Nanobody designs against a Fido domain-containing protein

The target was a Fido domain-containing protein from Lactobacillaceae.

Target sequence: MSGDRKNDLVYPTEADLVAINQWILQAAGETGGGVQYPPGLDLVVTQPQMTLFGEEMYPTVWLKAAYILQKITKKHVFTDGNKRTALAAAAAFLHVNGFDLVQDEEEGIRFVLYVTTEKDSEEVMLTTAEWLKAHSQSITK

Starting nanobody, numbered sequentially rather than by an antibody scheme: QLQLVESGGGLVQAGGSMRLSCAASRNLGILYYGWHRQAPGKQRELVAKILLGYTYEADSVKGRFTISRDNTKNTVYLQMNSLKVEDTAVYYCAAQLFAFGQDYWGQGTQVTVSS

Backbone model:
Amino acid sequence: MSGDRKNDLVYPTEADLVAINQWILQAAGETGGGVQYPPGLDLVVTQPQMTLFGEEMYPTVWLKAAYILQKITKKHVFTDGNKRTALAAAAAFLHVNGFDLVQDEEEGIRFVLYVTTEKDSEEVMLTTAEWLKAHSQSITK
Amino acid sequence: QLQLVESGGGLVQAGGSMRLSCAASRNLGILYYGWHRQAPGKQRELVAKILLGYTYEADSVKGRFTISRDNTKNTVYLQMNSLKVEDTAVYYCAAQLFAFGQDYWGQGTQVTVSS
């Protein structure tokens, strides 16, 4: 039992995501923030861990992180800072689950802008997952 | 359990510099680190915090103190420059895990700035 692969991931709560948004704005010296679209926030919290007919909807850590990133920015979850928050939330999710996203912030924000302006689709989510994987390194072995 | 151990404190003259370190016994699950301080007779206050690569320094220390982290060493640093007598305090390292669970605190390290 203990030698088997662990599938238990740590997922963000709504409070975690709100805190990350406030963090981003405070670090930039900005005011405002807060939840603009509560149903979108609920989706970001609940969908990465959902199963349907006994199968995970988003079966890899990369797809889960990509869902978080894409939906925060596409659904305009927060009043302000959605692109930066989307990147930080995906990075935080990966980090607590054993992966560091290693890229400069400007490059990451340009990628999130691409996600924001593209279709809210599974094809863009897969591209996002591949990008996140390509720019991440394992923290532990 | 997660343990945080501060080091690097001591006595320093006003205008001087000092670097505090905080070593974490584990790296997994830590969302952010922070430095707080408590001067005699005062409430503990936030000095600086870091989440991933995002940093914040309180207005009273902005431009003088810099927080950074090294995930390869499970260590967070506070570089303190242009120290003032009012920076005299016990400095505490803190860490918070995801889901806003239990906060973890170090035992503190004394920083004394003499004129």

All structures and changes in binding described here were computed, and none was measured.

The first design, I30→Q/Y56→M, was predicted to be harmful. In the starting nanobody, I30 in CDR1 had grazed target H95, and Y56 in CDR2 had rested against target Q26. The variant could not be placed reliably on the target, so its contacts offered no explanation. The starting sequence remained the reference, the best design so far and the basis for further mutations.

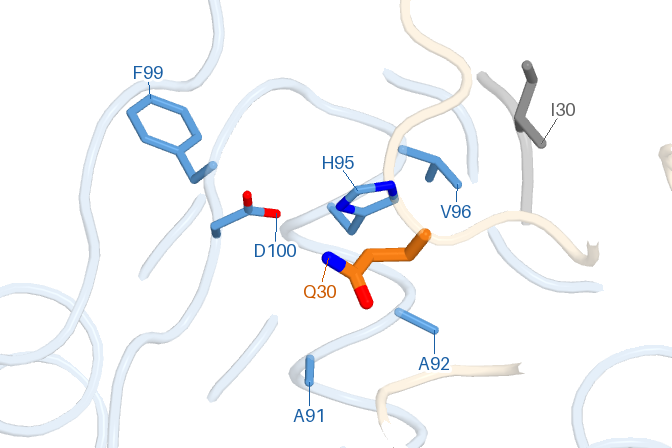
I30→Q is overlaid on the earlier pose near target H95 and V96, with the old side chain gray, the new one orange and target residues blue. Only one of the repeated predictions is pictured each time, with dashes for its possible hydrogen bonds; some don't hold up in repeat predictions, and the text doesn't count them.

G29→H/Q96→R was expected to enhance affinity. In CDR1, glycine had only brushed target V96, whereas histidine lay against both V10 and V96. In CDR3, arginine just reached target A19, where glutamine had made no lasting contact. Covering the two valines may have outweighed the loss of a hydrogen bond between binder Y54 and target E105. Both mutations were carried forward.

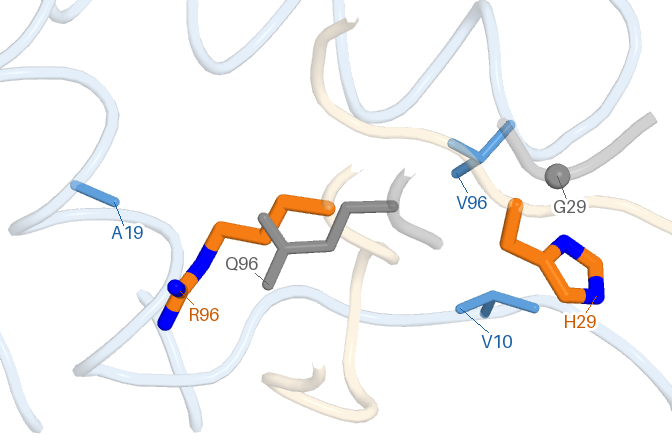
G29→H/Q96→R is shown with target V10, A19 and V96.

The CDR3 pair F98→M/A99→G was computed to be favorable and became the reference. Methionine kept the phenylalanine's contacts with target V10, Y11, P12, A92 and V96, and exchanged D16 for F93. A flexible chain may have fitted this largely hydrophobic pocket better than a rigid ring. Glycine preserved the backbone hydrogen bond to target D16, although binder Y32 lost contact with target W23.

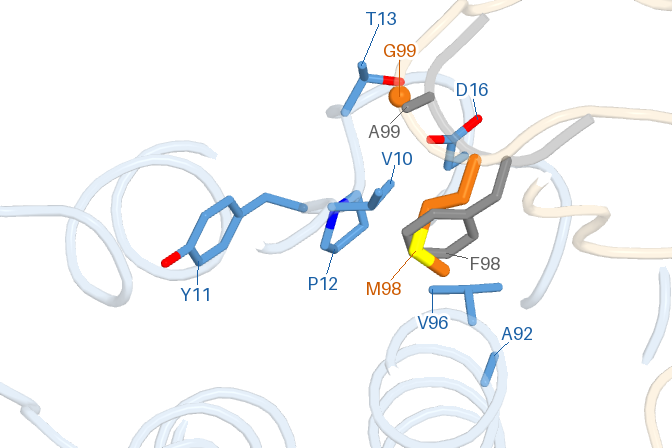
F98→M/A99→G is shown among target V10, Y11, P12, D16, A92 and V96.

L51→D/L52→F, in CDR2, was predicted to be very harmful. L51 had lain against target W23, and L52 against target A91, A92 and H95. The nanobody now adopted a different pose, with aspartate hydrogen-bonding to target W23 and touching A27, and phenylalanine meeting W23 and I24. A charge and a bulky ring probably could not both be accommodated on the original nonpolar surface. Neither was kept.

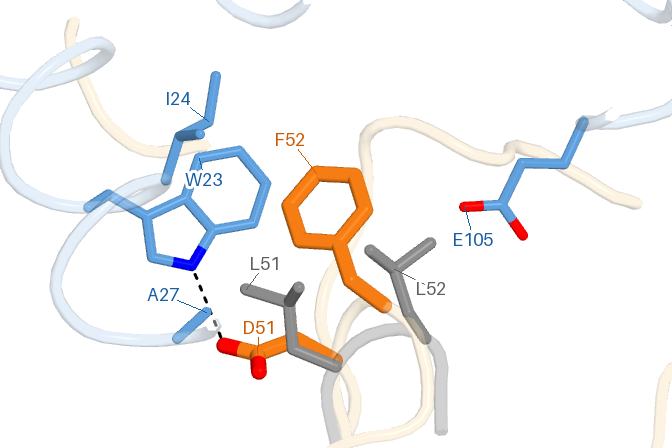
L51→D/L52→F is shown near target W23, I24 and A27, with the old binder overlaid on the new pose.

Y54→M/L97→T was predicted to be helpful. Tyrosine in CDR2 had contacted target W23 and E105, while methionine contacted W23 and I24, a more uniformly hydrophobic setting that plausibly suited it. Binder position 97 only skimmed target D16 before and after, though a contribution from threonine could not be excluded. Both mutations entered the reference.

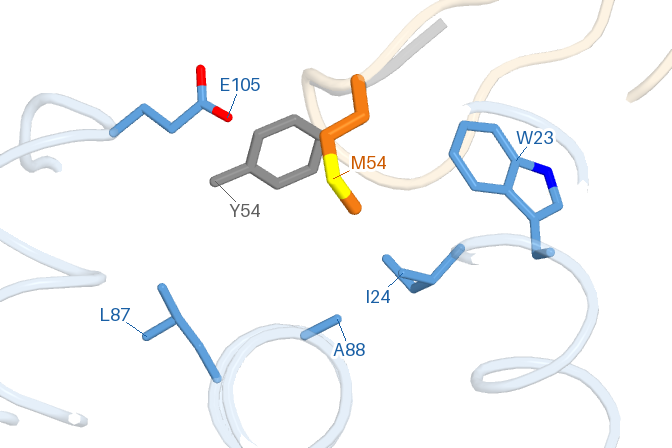
Y54→M is shown beside target W23, I24, A88 and E105.

With L52→V/Y56→D, affinity was expected to rise. Valine retained only target A92 of the leucine's partners, and aspartate sat against target A27 as tyrosine had. The gains appeared elsewhere: binder M54 reached target A88, and framework residues R69 and N71 formed hydrogen bonds to target H95 and D100, respectively. The smaller side chains may have let this face of the nanobody settle closer. This design became the reference.

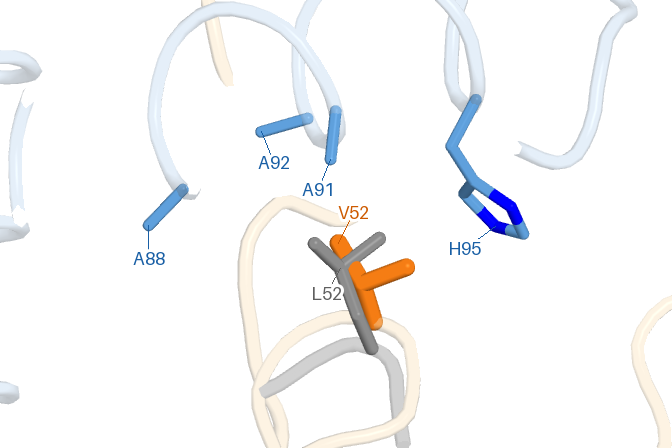
L52→V is shown with target A88, A91, A92 and H95.

K49→I/M54→L was computed to be strongly unfavorable and was set aside. Isoleucine kept the lysine's contact with target W23 but lost A27, and leucine kept target A88 but lost W23 and I24. The hydrogen bond from binder N71 to target D100 also disappeared. These shorter, branched CDR2 side chains apparently lacked the reach of the originals.

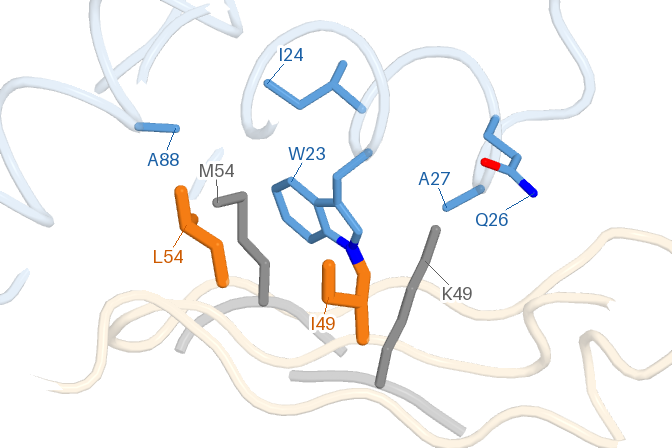
K49→I/M54→L is shown around target W23, I24, A27 and A88.

L31→F/L51→T was expected to reduce affinity sharply. Both leucines had touched target I20, and L51 had also met target W23. Phenylalanine in CDR1 contacted target A92 instead, while threonine found no stable partner. The pose shifted, separating binder K49 from target W23 and binder M54 from target W23 and A88. This suggested that one or both leucines helped to position CDR2, and both were retained.

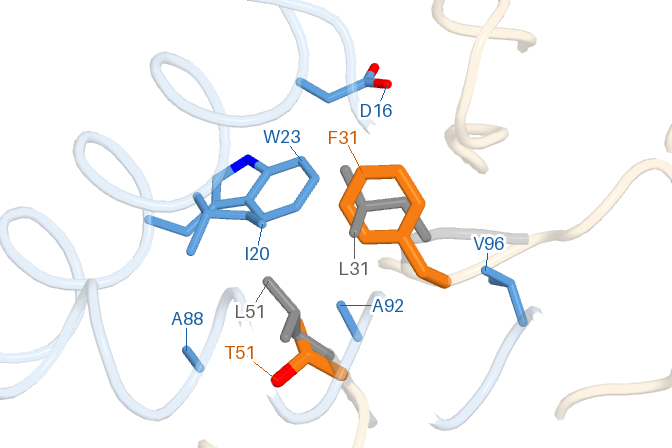
L31→F/L51→T is shown near target I20, W23 and A92.

For K49→M/L51→W, the predicted effect was very harmful. Tryptophan kept the leucine's contacts with target I20 and W23 and extended to I24 and A88, which binder M54 already covered. M54 lost target W23, binder position 49 lost target A27, and the hydrogen bond from binder N71 to target D100 broke. The large ring may have crowded its neighbors. The reference was unchanged.

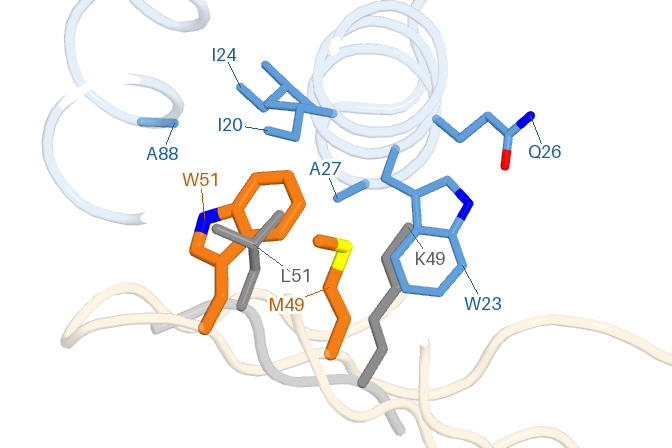
K49→M/L51→W is shown with target I20, W23, I24, A27 and A88.

I30→L/V52→M was computed to be highly unfavorable and was dropped. Leucine, like isoleucine, only brushed target H95 and V96. Methionine spread from target A92 to A91 and H95, restoring the contacts that binder L52 had once made. The added contacts did not explain the decline, although extra bulk here may have held the nanobody away from the helix.

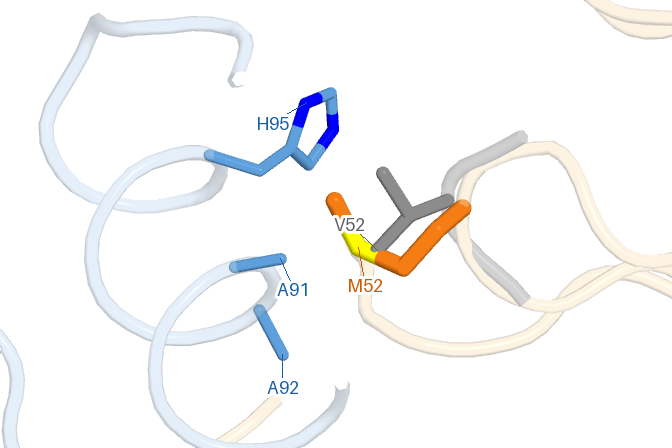
V52→M is shown against target A91, A92 and H95.

M98→V/G99→P was expected to reduce affinity greatly. No dependable pose emerged, so the cause remained uncertain. Valine was probably too short to replace methionine in the pocket around target Y11 and F93. Proline, which restricts the backbone and lacks an amide hydrogen, may have disrupted the hydrogen bond to target D16. Neither mutation was adopted.

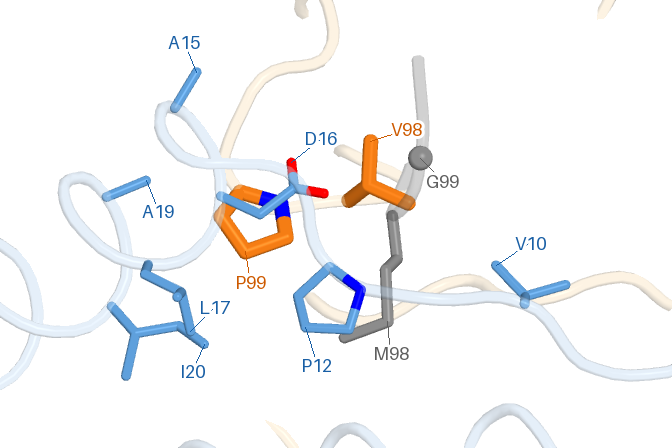
M98→V/G99→P is overlaid on the earlier pose near target V10, P12, D16 and I20.

Y32→F/M98→L was predicted to be harmful. Phenylalanine in CDR1 stayed against target W23 and added A19, a contact that binder R96 lost. Leucine touched target V10, P12, D16 and V96 but gave up the methionine's contacts with Y11, A92 and F93. Poorer filling of the pocket was a plausible cause, though the two mutations were not separated. The reference stood.

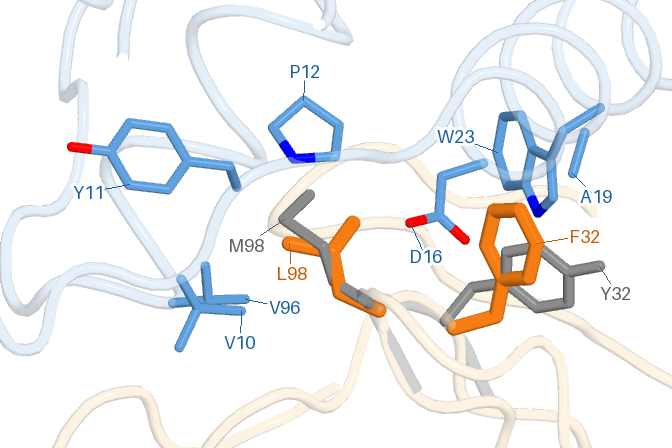
Y32→F/M98→L is shown with target V10, P12, D16, A19, W23 and V96.

A large reduction in affinity was expected for D56→K/R96→Q. In the reference, R96 by now formed a salt bridge with target D16 and leaned on A19, and neutral glutamine did neither. Lysine barely reached target A27, where aspartate had rested, and binder M98 lost target F93. Losing the charge pair probably mattered, but the charge reversal at binder position 56 could also have contributed. The design was discarded.

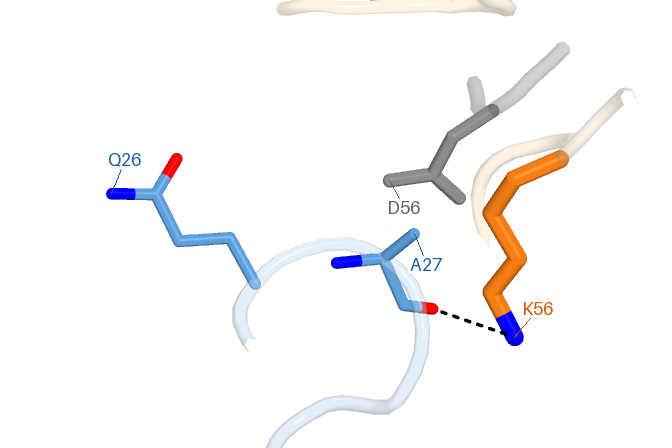
D56→K is shown beside target Q26 and A27.

Y32→V/L51→I was computed to be strongly unfavorable. Valine still touched target W23, and isoleucine still touched target I20 and W23, so the direct contacts explained little. Elsewhere, binder V52 gained target A91, while binder R96 lost both its salt bridge with target D16 and its contact with A19. Branching close to the backbone may have altered the fit enough to displace the arginine. Neither mutation was kept.

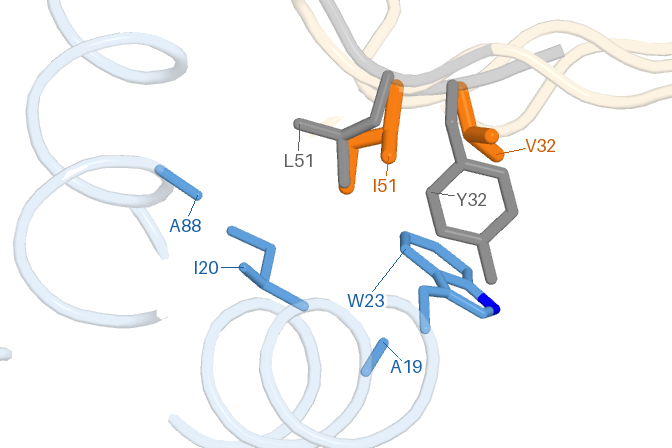
Y32→V/L51→I is shown near target A19, I20 and W23.

D56→G/R96→Y was predicted to be very harmful and was not carried forward. Tyrosine lay against target D16 and A19 and hydrogen-bonded to D16, but a neutral bond may have been a poor substitute for the salt bridge. Glycine gave up the contact with target A27, and binder N71 lost its hydrogen bond to target D100, so the cost could have been shared.

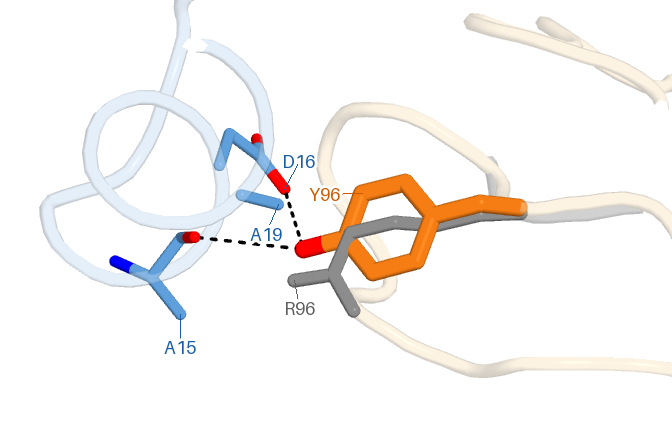
R96→Y is shown with target A15, D16 and A19.

H29→V/Y32→M was predicted to be harmless, with no clear gain. Valine kept the histidine's contact with target V96 but lost V10. Methionine held target W23 and added A19, and binder R69 gained packing against target H95. Either these CDR1 positions tolerated the nonpolar replacements or their effects cancelled. The reference kept H29 and Y32.

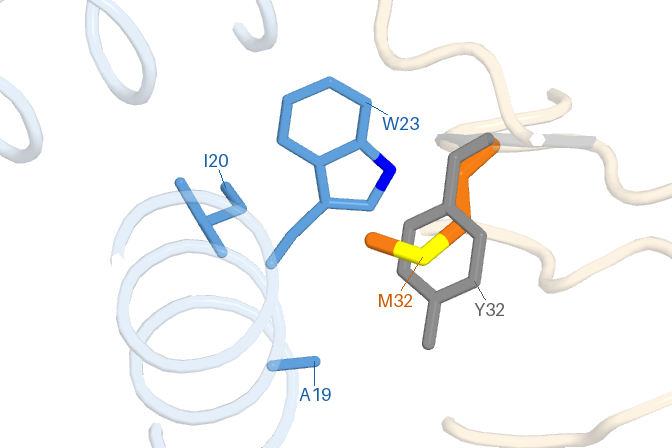
Y32→M is shown beside target A19, I20 and W23.

D56→Y/M98→L was expected to reduce affinity substantially. Tyrosine contacted target A27 as aspartate had, while leucine again fell short of target A92 and F93. New packing of binder V52 against target A91 and binder R69 against target H95 did not compensate. An underfilled pocket, perhaps together with the restored bulk at binder position 56, could have accounted for the result. The reference was retained.

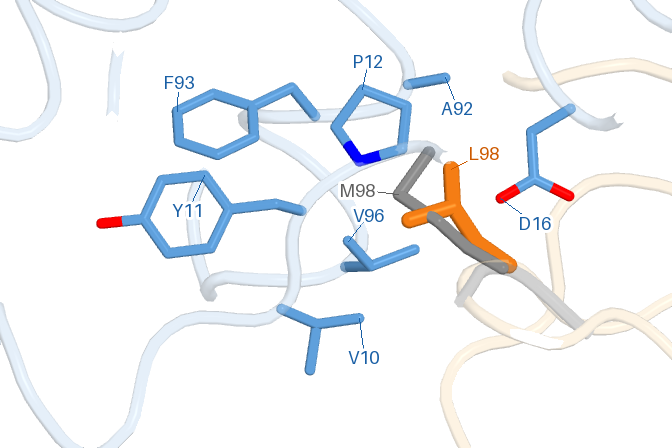
M98→L is shown among target V10, Y11, P12, A92, F93 and V96.

M98→L/G99→S was computed to be highly unfavorable and was rejected. The variant had no trustworthy pose, so the fate of the pocket contacts and the backbone hydrogen bond to target D16 was unknown. The result agreed with the other designs carrying L98, although serine may have added a cost of its own.

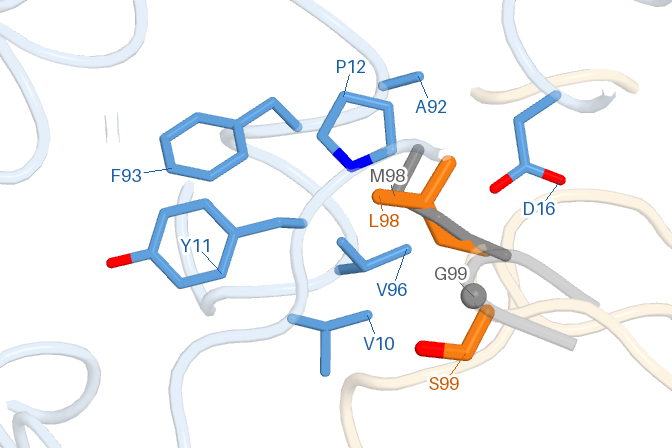
M98→L/G99→S is shown with target V10, Y11, P12, D16 and F93.

The best design overall was the reference established by L52→V/Y56→D. It carried G29→H/L52→V/Y54→M/Y56→D/Q96→R/L97→T/F98→M/A99→G, had a confidently modelled interface, and was predicted to bind far better than the starting nanobody.

Final sequence: QLQLVESGGGLVQAGGSMRLSCAASRNLHILYYGWHRQAPGKQRELVAKILVGMTDEADSVKGRFTISRDNTKNTVYLQMNSLKVEDTAVYYCAARTMGFGQDYWGQGTQVTVSS

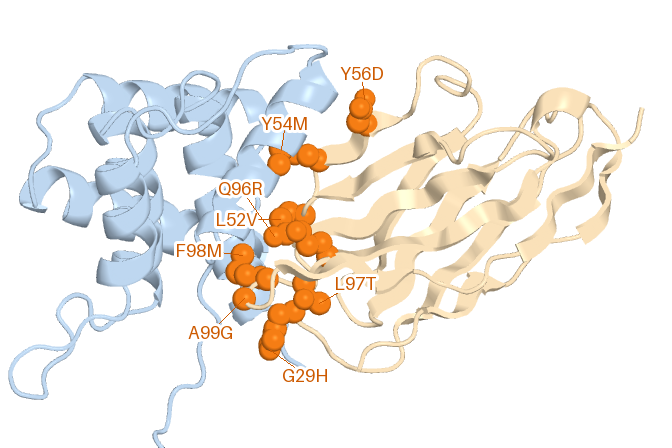
The final complex is shown with the target pale blue, the binder pale orange and the side chains that differ from the start as orange spheres.

The predictions favored a binder that covered two hydrophobic areas and made polar contacts at their edges, although paired mutations left each single-residue preference an inference. In CDR3, they favored flexible M98 in the pocket formed by target V10, Y11, P12, A92, F93 and V96, with binder H29 alongside. Target D16 was best served by a salt bridge from binder R96 and a backbone hydrogen bond from binder G99. Along the target helix bearing I20, W23, I24 and A27, the preferred binder residues were leucines at 31 and 51, long unbranched chains at K49 and M54, Y32, and the short acidic D56. A small V52 against target A92 accompanied the framework hydrogen bonds from R69 and N71 to target H95 and D100.

The predictions disfavored designs with leucine or valine at binder position 98, proline or serine at 99, a neutral residue at 96, bulk at 52, or replacements for L51 or D56. Binder positions 29 and 32 showed some latitude, accepting valine and methionine together, although designs with phenylalanine or valine at 32 fared worse. Extra contacts from a larger side chain were no guarantee of better predicted binding, especially when neighboring residues lost theirs.